User: The target is a ChrR-like cupin domain-containing protein from Pseudomonadota.

Target sequence: MNTMSHPLEGLQPHVRSHISAALERAGLDAWIPEGPGKWSLPLQFLSEENGQGGWVELMRLEPGTRLTRHRHHGEVHGLNLQGQRRLDNGRIVGMGDYVYEPVGNVDSWEAVGDEVLVLHVVVRGDVDYVATDGRVQRHITTADVKAGYHAFCAERGLQPRLD

Starting minibinder sequence: MIRLEANLESGNVIVVEVEKEPGATNFEIKEALYKAVMKARAELKKSLEEKGLSDDEIEDNLTELENKFSALIEEYLEENA

Folding the sequences together gives this model.
Amino acid sequence: MNTMSHPLEGLQPHVRSHISAALERAGLDAWIPEGPGKWSLPLQFLSEENGQGGWVELMRLEPGTRLTRHRHHGEVHGLNLQGQRRLDNGRIVGMGDYVYEPVGNVDSWEAVGDEVLVLHVVVRGDVDYVATDGRVQRHITTADVKAGYHAFCAERGLQPRLD
Amino acid sequence: MIRLEANLESGNVIVVEVEKEPGATNFEIKEALYKAVMKARAELKKSLEEKGLSDDEIEDNLTELENKFSALIEEYLEENA
Repeated sequence: MNTMSHPLEGLQPHVRSHISAALERAGLDAWIPEGPGKWSLPLQFLSEENGQGGWVELMRLEPGTRLTRHRHHGEVHGLNLQGQRRLDNGRIVGMGDYVYEPVGNVDSWEAVGDEVLVLHVVVRGDVDYVATDGRVQRHITTADVKAGYHAFCAERGLQPRLD
Repeated sequence: MIRLEANLESGNVIVVEVEKEPGATNFEIKEALYKAVMKARAELKKSLEEKGLSDDEIEDNLTELENKFSALIEEYLEENA
């Protein structure tokens, strides 16, 4: 399936304009695949001069896709642009809803409903995917996200426009 | 035909197969494999729900599936690019 060759598929009109602009800003022609049923579109890599780093991105998830248990080293600010997700506490978050996660928050959530989920997130530090017993299974840094973006551009013959 | 197989700690054996399109890029192959993994994930989730596993047990199994296939996909692309 080539859903990423059609980056606007499944998006409401006002979200389409945001995604088109974000693609141009990043120098991309498609969402970056991040795993089964999930994709990303970076907007900004945050300064590492204070030791914190982080990134701002748009996330795209198919219904039924889950972000499994993970811990944030810094704050997270999320804004739902389209679709719905169910938070760890059972709350359904939809279009226009803002979610704040404090430093050290452990979370999991699932894309639900019948629409593609699109959200804008500001991530202020590393992310650890963790097992139920707390063991770190995967550690993601700003450098990892940036490297993934550059690798994607290089393979597709694109000129990266983000620092 | 690309065929990847993961053996979960539960004893479940999960197989993902996709047909390689001529001239497909690594990212196109990766995306096709992720789509197949997502389908396998949905099938495993349904099977575990029917067996009555708890939400935590199901999450652990689905996380293991995703992690193992992510590694298998990366390994495949490094060896067969």

Expert: Every gain, loss and neutral result here, like every structure, is computed rather than measured.

User: What does V37->L do in the binder's first helix?

Expert: V37 rests against target P36. The variant ranks about level with the start, which remains the incumbent. Leucine meets the same proline, so its extra carbon seems to add little.

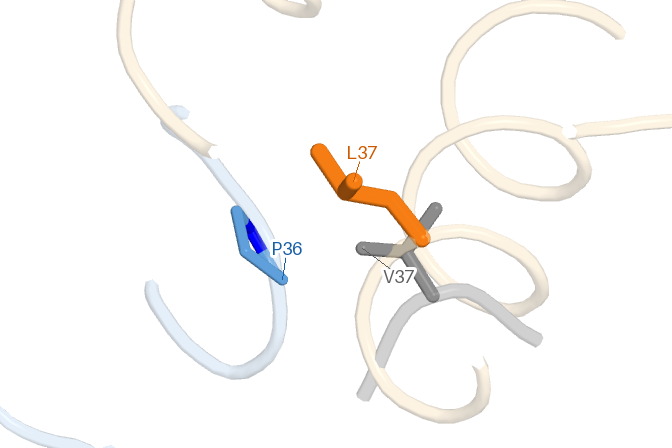
V37->L beside target P36, with the old side chain gray, the new one orange and target residues blue. The close-ups each come from a single predicted structure, whose polar contacts are dashed; a bond that most other predictions lack is treated as absent in the text.

User: How about F27->I + E31->R + K35->R + R41->E?

Expert: F27 touches target P33, F152 and E155, while E31 hydrogen-bonds to target T3. K35 grazes target M1, and R41 bonds to the target's G64 backbone. This variant scores far below the incumbent and cannot be placed reliably. Losing the ring or reversing two charges could be responsible.

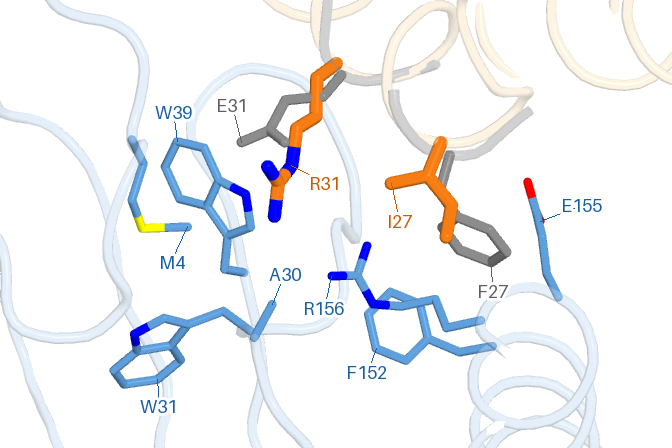
F27->I + E31->R near target M4, W39, F152 and E155.

User: And Y34->V?

Expert: Binder Y34 lies along the target stretch from P33 to P36. The edit is predicted to be very harmful, leaving no dependable binding arrangement. Short, branched valine probably cannot cover that surface as the flat ring does.

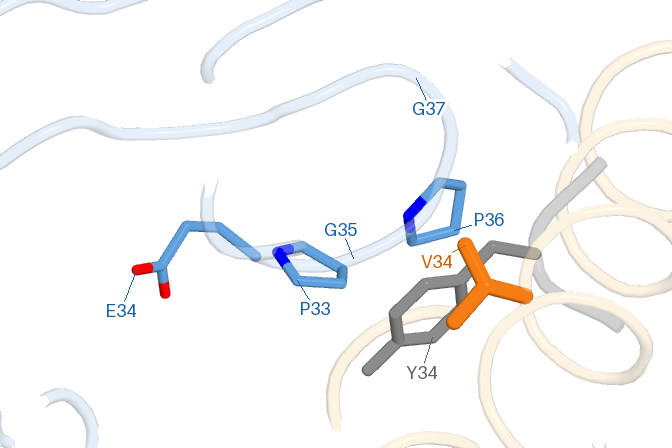
Y34->V beside target P33 through G37.

User: What about Y34->I + K35->G + M38->L + E66->D?

Expert: Y34 covers target P33 to P36, and M38 touches target P36, G64 and T65. K35 skims target M1, and E66 skims target K38 and R66. The variant ranks far lower, with its placement uncertain. Isoleucine may share valine's problem and glycine may loosen the helix, but neither is isolated.

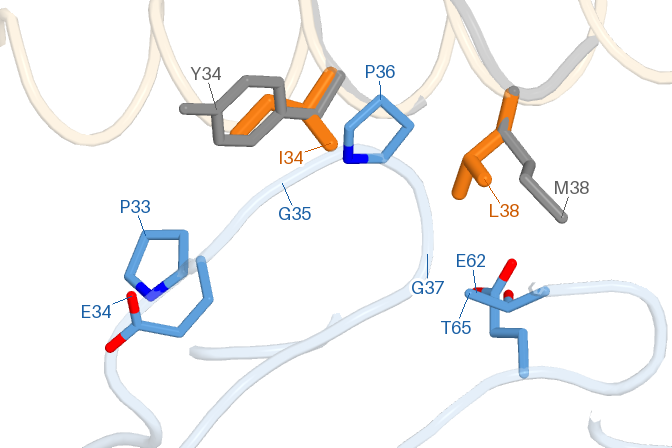
M38->L + Y34->I laid onto the earlier design's pose, near target P33, P36 and T65.

User: How does Y34->N fare?

Expert: It removes the same ring from target P33 to P36, and is predicted to be harmless, though the incumbent stays. Asparagine touches target G35 and P36 and hydrogen-bonds to the G35 backbone, which plausibly offsets the smaller contact area.

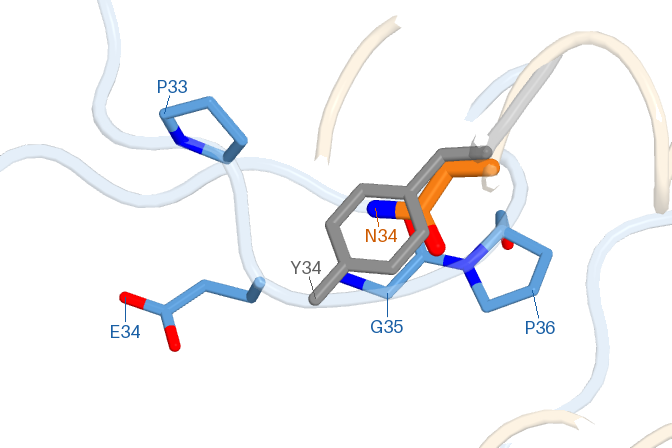
Y34->N beside target P33 through P36.

User: And N26->Q + F27->V + E31->V + Y34->N?

Expert: N26 and F27 make backbone hydrogen bonds to target E155, with the ring against target F152. E31 meets target T3 and M4, and Y34 covers target P33 to P36. The combination underperforms badly in silico and finds no convincing position. Since Y34->N is tolerated alone, the other edits or their combination with it are the likely cause.

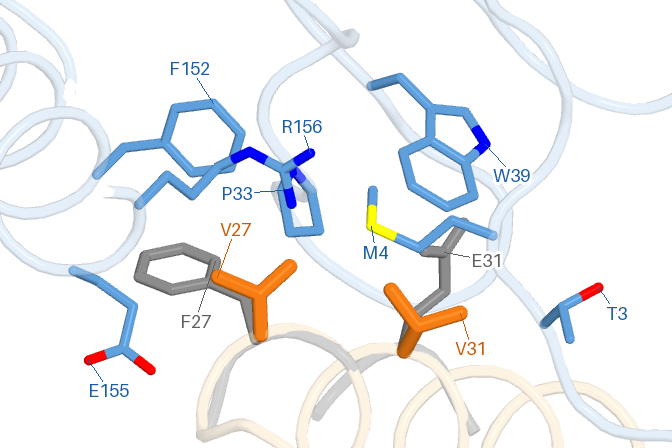
F27->V + E31->V near target T3, M4, P33 and F152.

User: What happens with Y34->R?

Expert: Tyrosine again gives up its place along target P33 to P36. By the model, this variant is much less likely to bind, and its contacts are unresolved. A long, flexible, charged side chain may fit poorly against this glycine and proline surface.

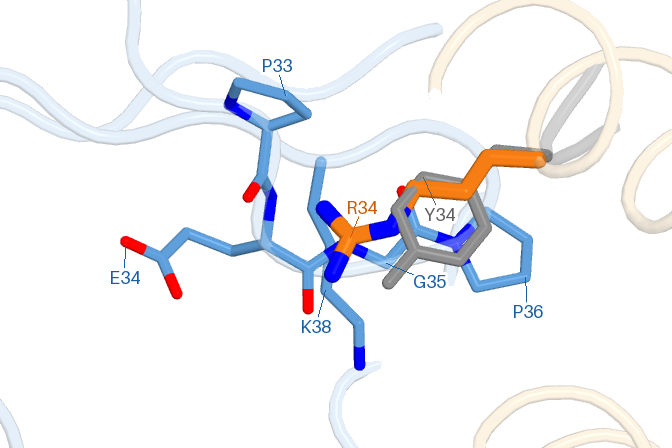
Y34->R laid onto the earlier design's pose, near target P33, P36 and K38.

User: What about F27->R + E28->R + K35->R + K45->S?

Expert: F27 sits against target P33 and F152, E28 has no stable partner, K35 brushes target M1, and K45 forms a salt bridge with target E110. The variant scores far lower, without a trustworthy pose. Charge in the largely nonpolar site of F27 is one possible cause among several.

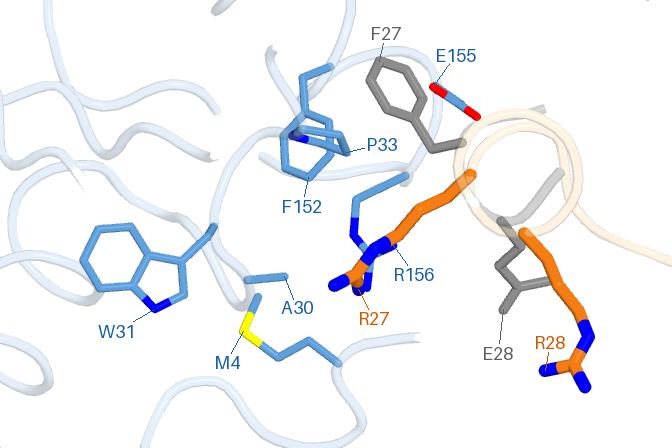
F27->R + E28->R near target M4, F152, E155 and R156.

User: What does S70->H do in the second helix?

Expert: S70 makes no lasting target contact. The variant ranks far higher and becomes the incumbent. Histidine lies against target R138 and hydrogen-bonds to it, while binder N67 gains a bond to target Q137. The longer side chain probably anchors this helix to a strand that serine cannot reach.

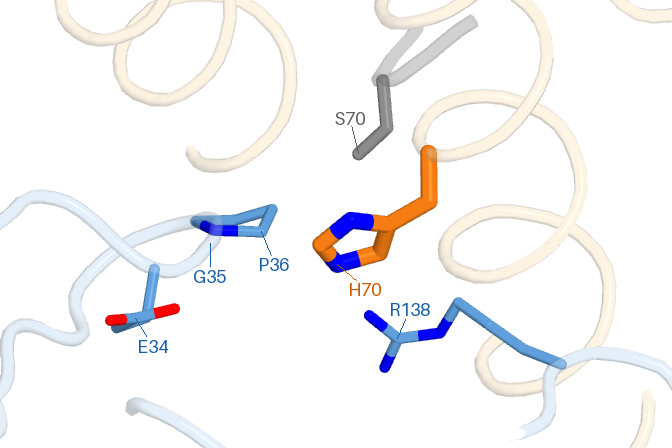
S70->H with target R138 and E34 through P36.

User: And F27->I alone?

Expert: In this incumbent, F27 touches target P33, A151, F152 and E155. The edit is predicted to be harmful. Isoleucine gains target M4 and R156 but loses P33 and A151, suggesting that the ring fills this site better here.

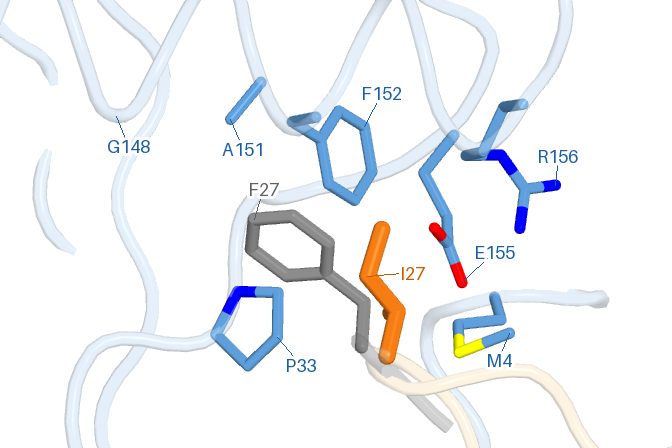
F27->I among target M4, P33, A151, F152 and R156.

User: How about T25->Y + E28->Y + Y34->T + N67->D?

Expert: T25 hydrogen-bonds to target E155, and N67 to target Q137. E28 grazes target M4 and E155, while Y34 covers target P33 to P36. This scores far below the incumbent, with no reliable placement. Threonine branches near the backbone like valine, which may matter, but the edits cannot be separated.

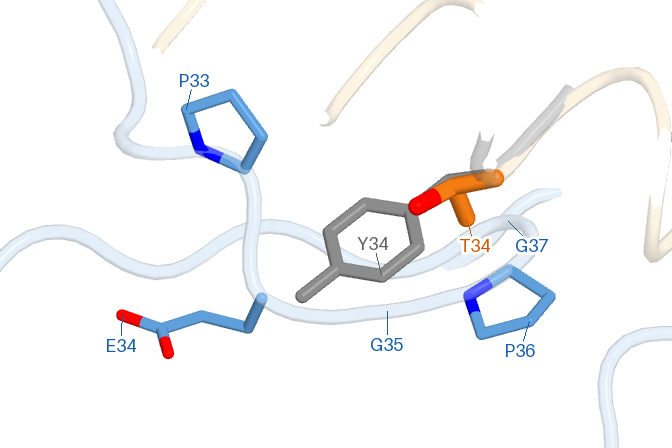
Y34->T laid onto the earlier design's pose, beside target P33 through G37.

User: What about F27->Y + Y34->N + M38->L + R41->M?

Expert: F27 occupies the site by target F152, Y34 and M38 share target P36, and R41 sits near the like-charged target R66. The variant ranks about the same and is not carried forward. Y27 keeps a ring against target P33 and F152, and the other new residues all touch target P36. Relief of charge repulsion may balance losses such as binder T25's bond to target E155.

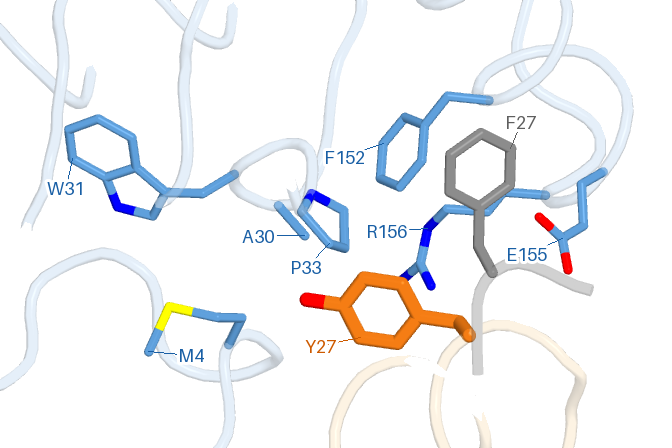
F27->Y near target M4, P33, F152 and E155.

User: And F27->I + K45->E?

Expert: F27 contacts target P33, A151, F152 and E155, and K45 pairs with target E110. The variant underperforms the incumbent in silico. I27 shifts toward target M4 and R156, and E45 has no regular partner. F27->I alone also ranks lower, so the lost salt bridge need not be the cause.

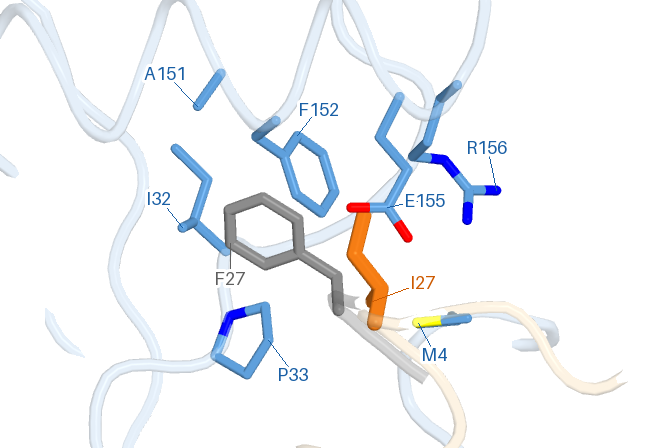
F27->I near target M4, P33, F152 and R156.

User: How does E31->V + A42->K do?

Expert: E31 touches target M4, P33 and W39, hydrogen-bonding to the last, while A42 has no consistent contact. The pair ranks lower. Valine keeps target P33 and W39 but loses M4 and the hydrogen bond, and K42 finds no partner. Those losses may explain the drop, though neither edit is tested alone.

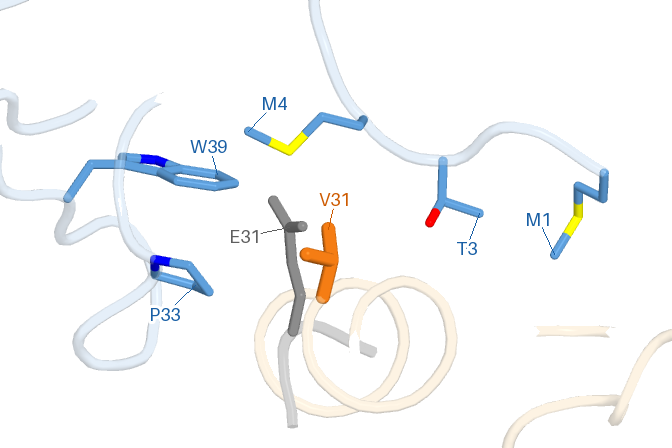
E31->V near target M4, P33 and W39.

User: What about F27->D + E66->D?

Expert: F27 nestles against target P33, A151 and F152, and E66 only brushes target R66 and T68. By the model, the variant is far less likely to bind. D27 forms a salt bridge with target R156, but the ring's contacts vanish, as do the bonds from binder positions 25 to 27 to target E155. A charge pair seems a poor substitute for nonpolar coverage.

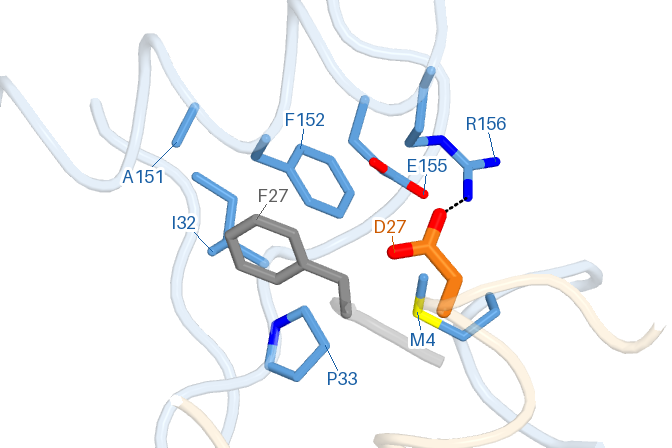
F27->D near target M4, F152, E155 and R156.

User: And K45->E + T63->V?

Expert: K45 pairs with target E110, and T63 touches target T68. This variant outperforms the incumbent in silico and replaces it. E45 has no stable partner, whereas V63 reaches target T68, R69, Y129 and Q137. Trading a hydroxyl for a methyl plausibly improves the fit, although T63->V is not isolated.

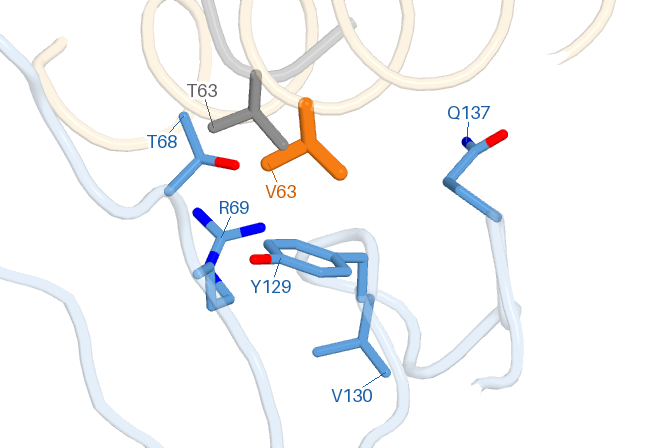
T63->V among target T68, R69, Y129 and Q137.

User: How about E28->L + M38->I + D60->W + E64->T?

Expert: D60 forms a salt bridge with target R69 and hydrogen-bonds to target T132. M38 touches target P36 and T65, E28 grazes target M4 and E155, and E64 skims target Q137. The set is predicted to be very harmful. W60 still touches target T132 but loses those polar links, and binder E59 lets go of target R69. That disruption probably outweighs T64's new bond to target Q137, though the other edits may contribute.

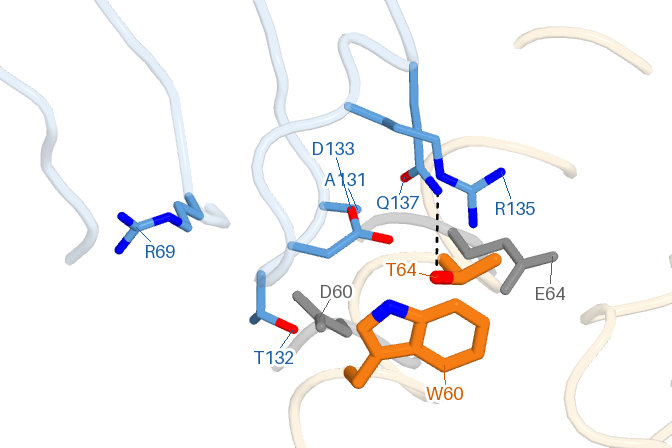
D60->W + E64->T near target R69, T132 and Q137.

User: What does F27->I + E31->I + R41->M + A42->K do?

Expert: F27 contacts target P33, A151, F152 and E155, and E31 hydrogen-bonds to target T3 and W39. R41 only skims target G64 and R66, and A42 has no steady partner. The variant scores above the incumbent and takes its place. I27 meets target M4, F152, E155 and R156, I31 covers target M4, P33 and W39, and M41 touches target P36. K42 bonds to the target's G64 backbone and pairs with target E110.

F27->I and A42->K both appear earlier in lower-ranking variants, so context seems to matter. I31 may cover surface that I27 leaves open, and K42 may settle more easily without positive neighbours at 41 and 45. No single edit can take the credit.

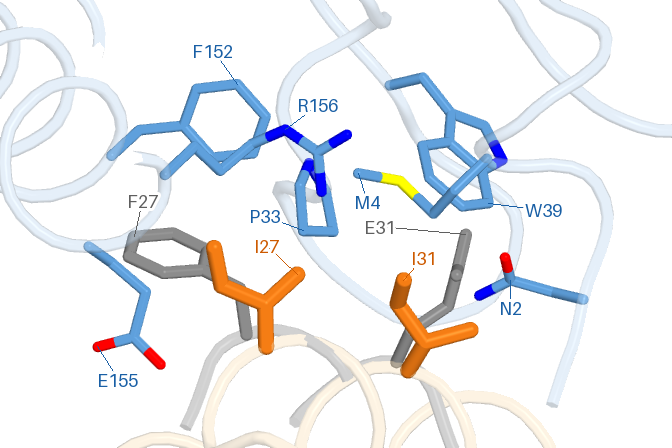
F27->I + E31->I near target M4, P33, W39 and F152.

User: Which design ranks highest overall?

Expert: The one carrying F27->I + E31->I + R41->M + A42->K + K45->E + T63->V + S70->H ranks far above the start, with a confidently predicted interface.

Final sequence: MIRLEANLESGNVIVVEVEKEPGATNIEIKIALYKAVMKAMKELEKSLEEKGLSDDEIEDNLVELENKFHALIEEYLEENA

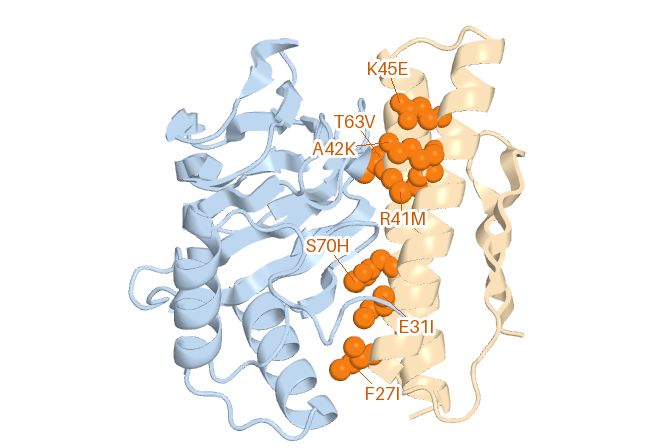
The whole final complex, with the target pale blue, the binder pale orange and side chains that differ from the start as orange spheres.

User: What does this target want from a binder?

Expert: On the binder's first helix, the predictions favor nonpolar side chains at 27 and 31 against target M4, P33, W39 and F152. Phenylalanine beats isoleucine at 27 as a lone change, though paired isoleucines serve in the best design. Position 34 suits tyrosine lying along target P33 to P36, or asparagine bonding to that backbone. V37, M38 and M41 gather around target P36, and K42 reaches target E110.

On the second helix, they favor histidine at 70 against target R138, the clearest single gain. Valine at 63 fits by target T68 and Y129, and acidic residues at 56, 59 and 60 pair with target R66 or R69.

The predictions argue against valine or arginine at binder position 34. With less certainty, because the evidence comes from combined edits, they also disfavor isoleucine or threonine there, a charge at 27 and a bulky aromatic at 60.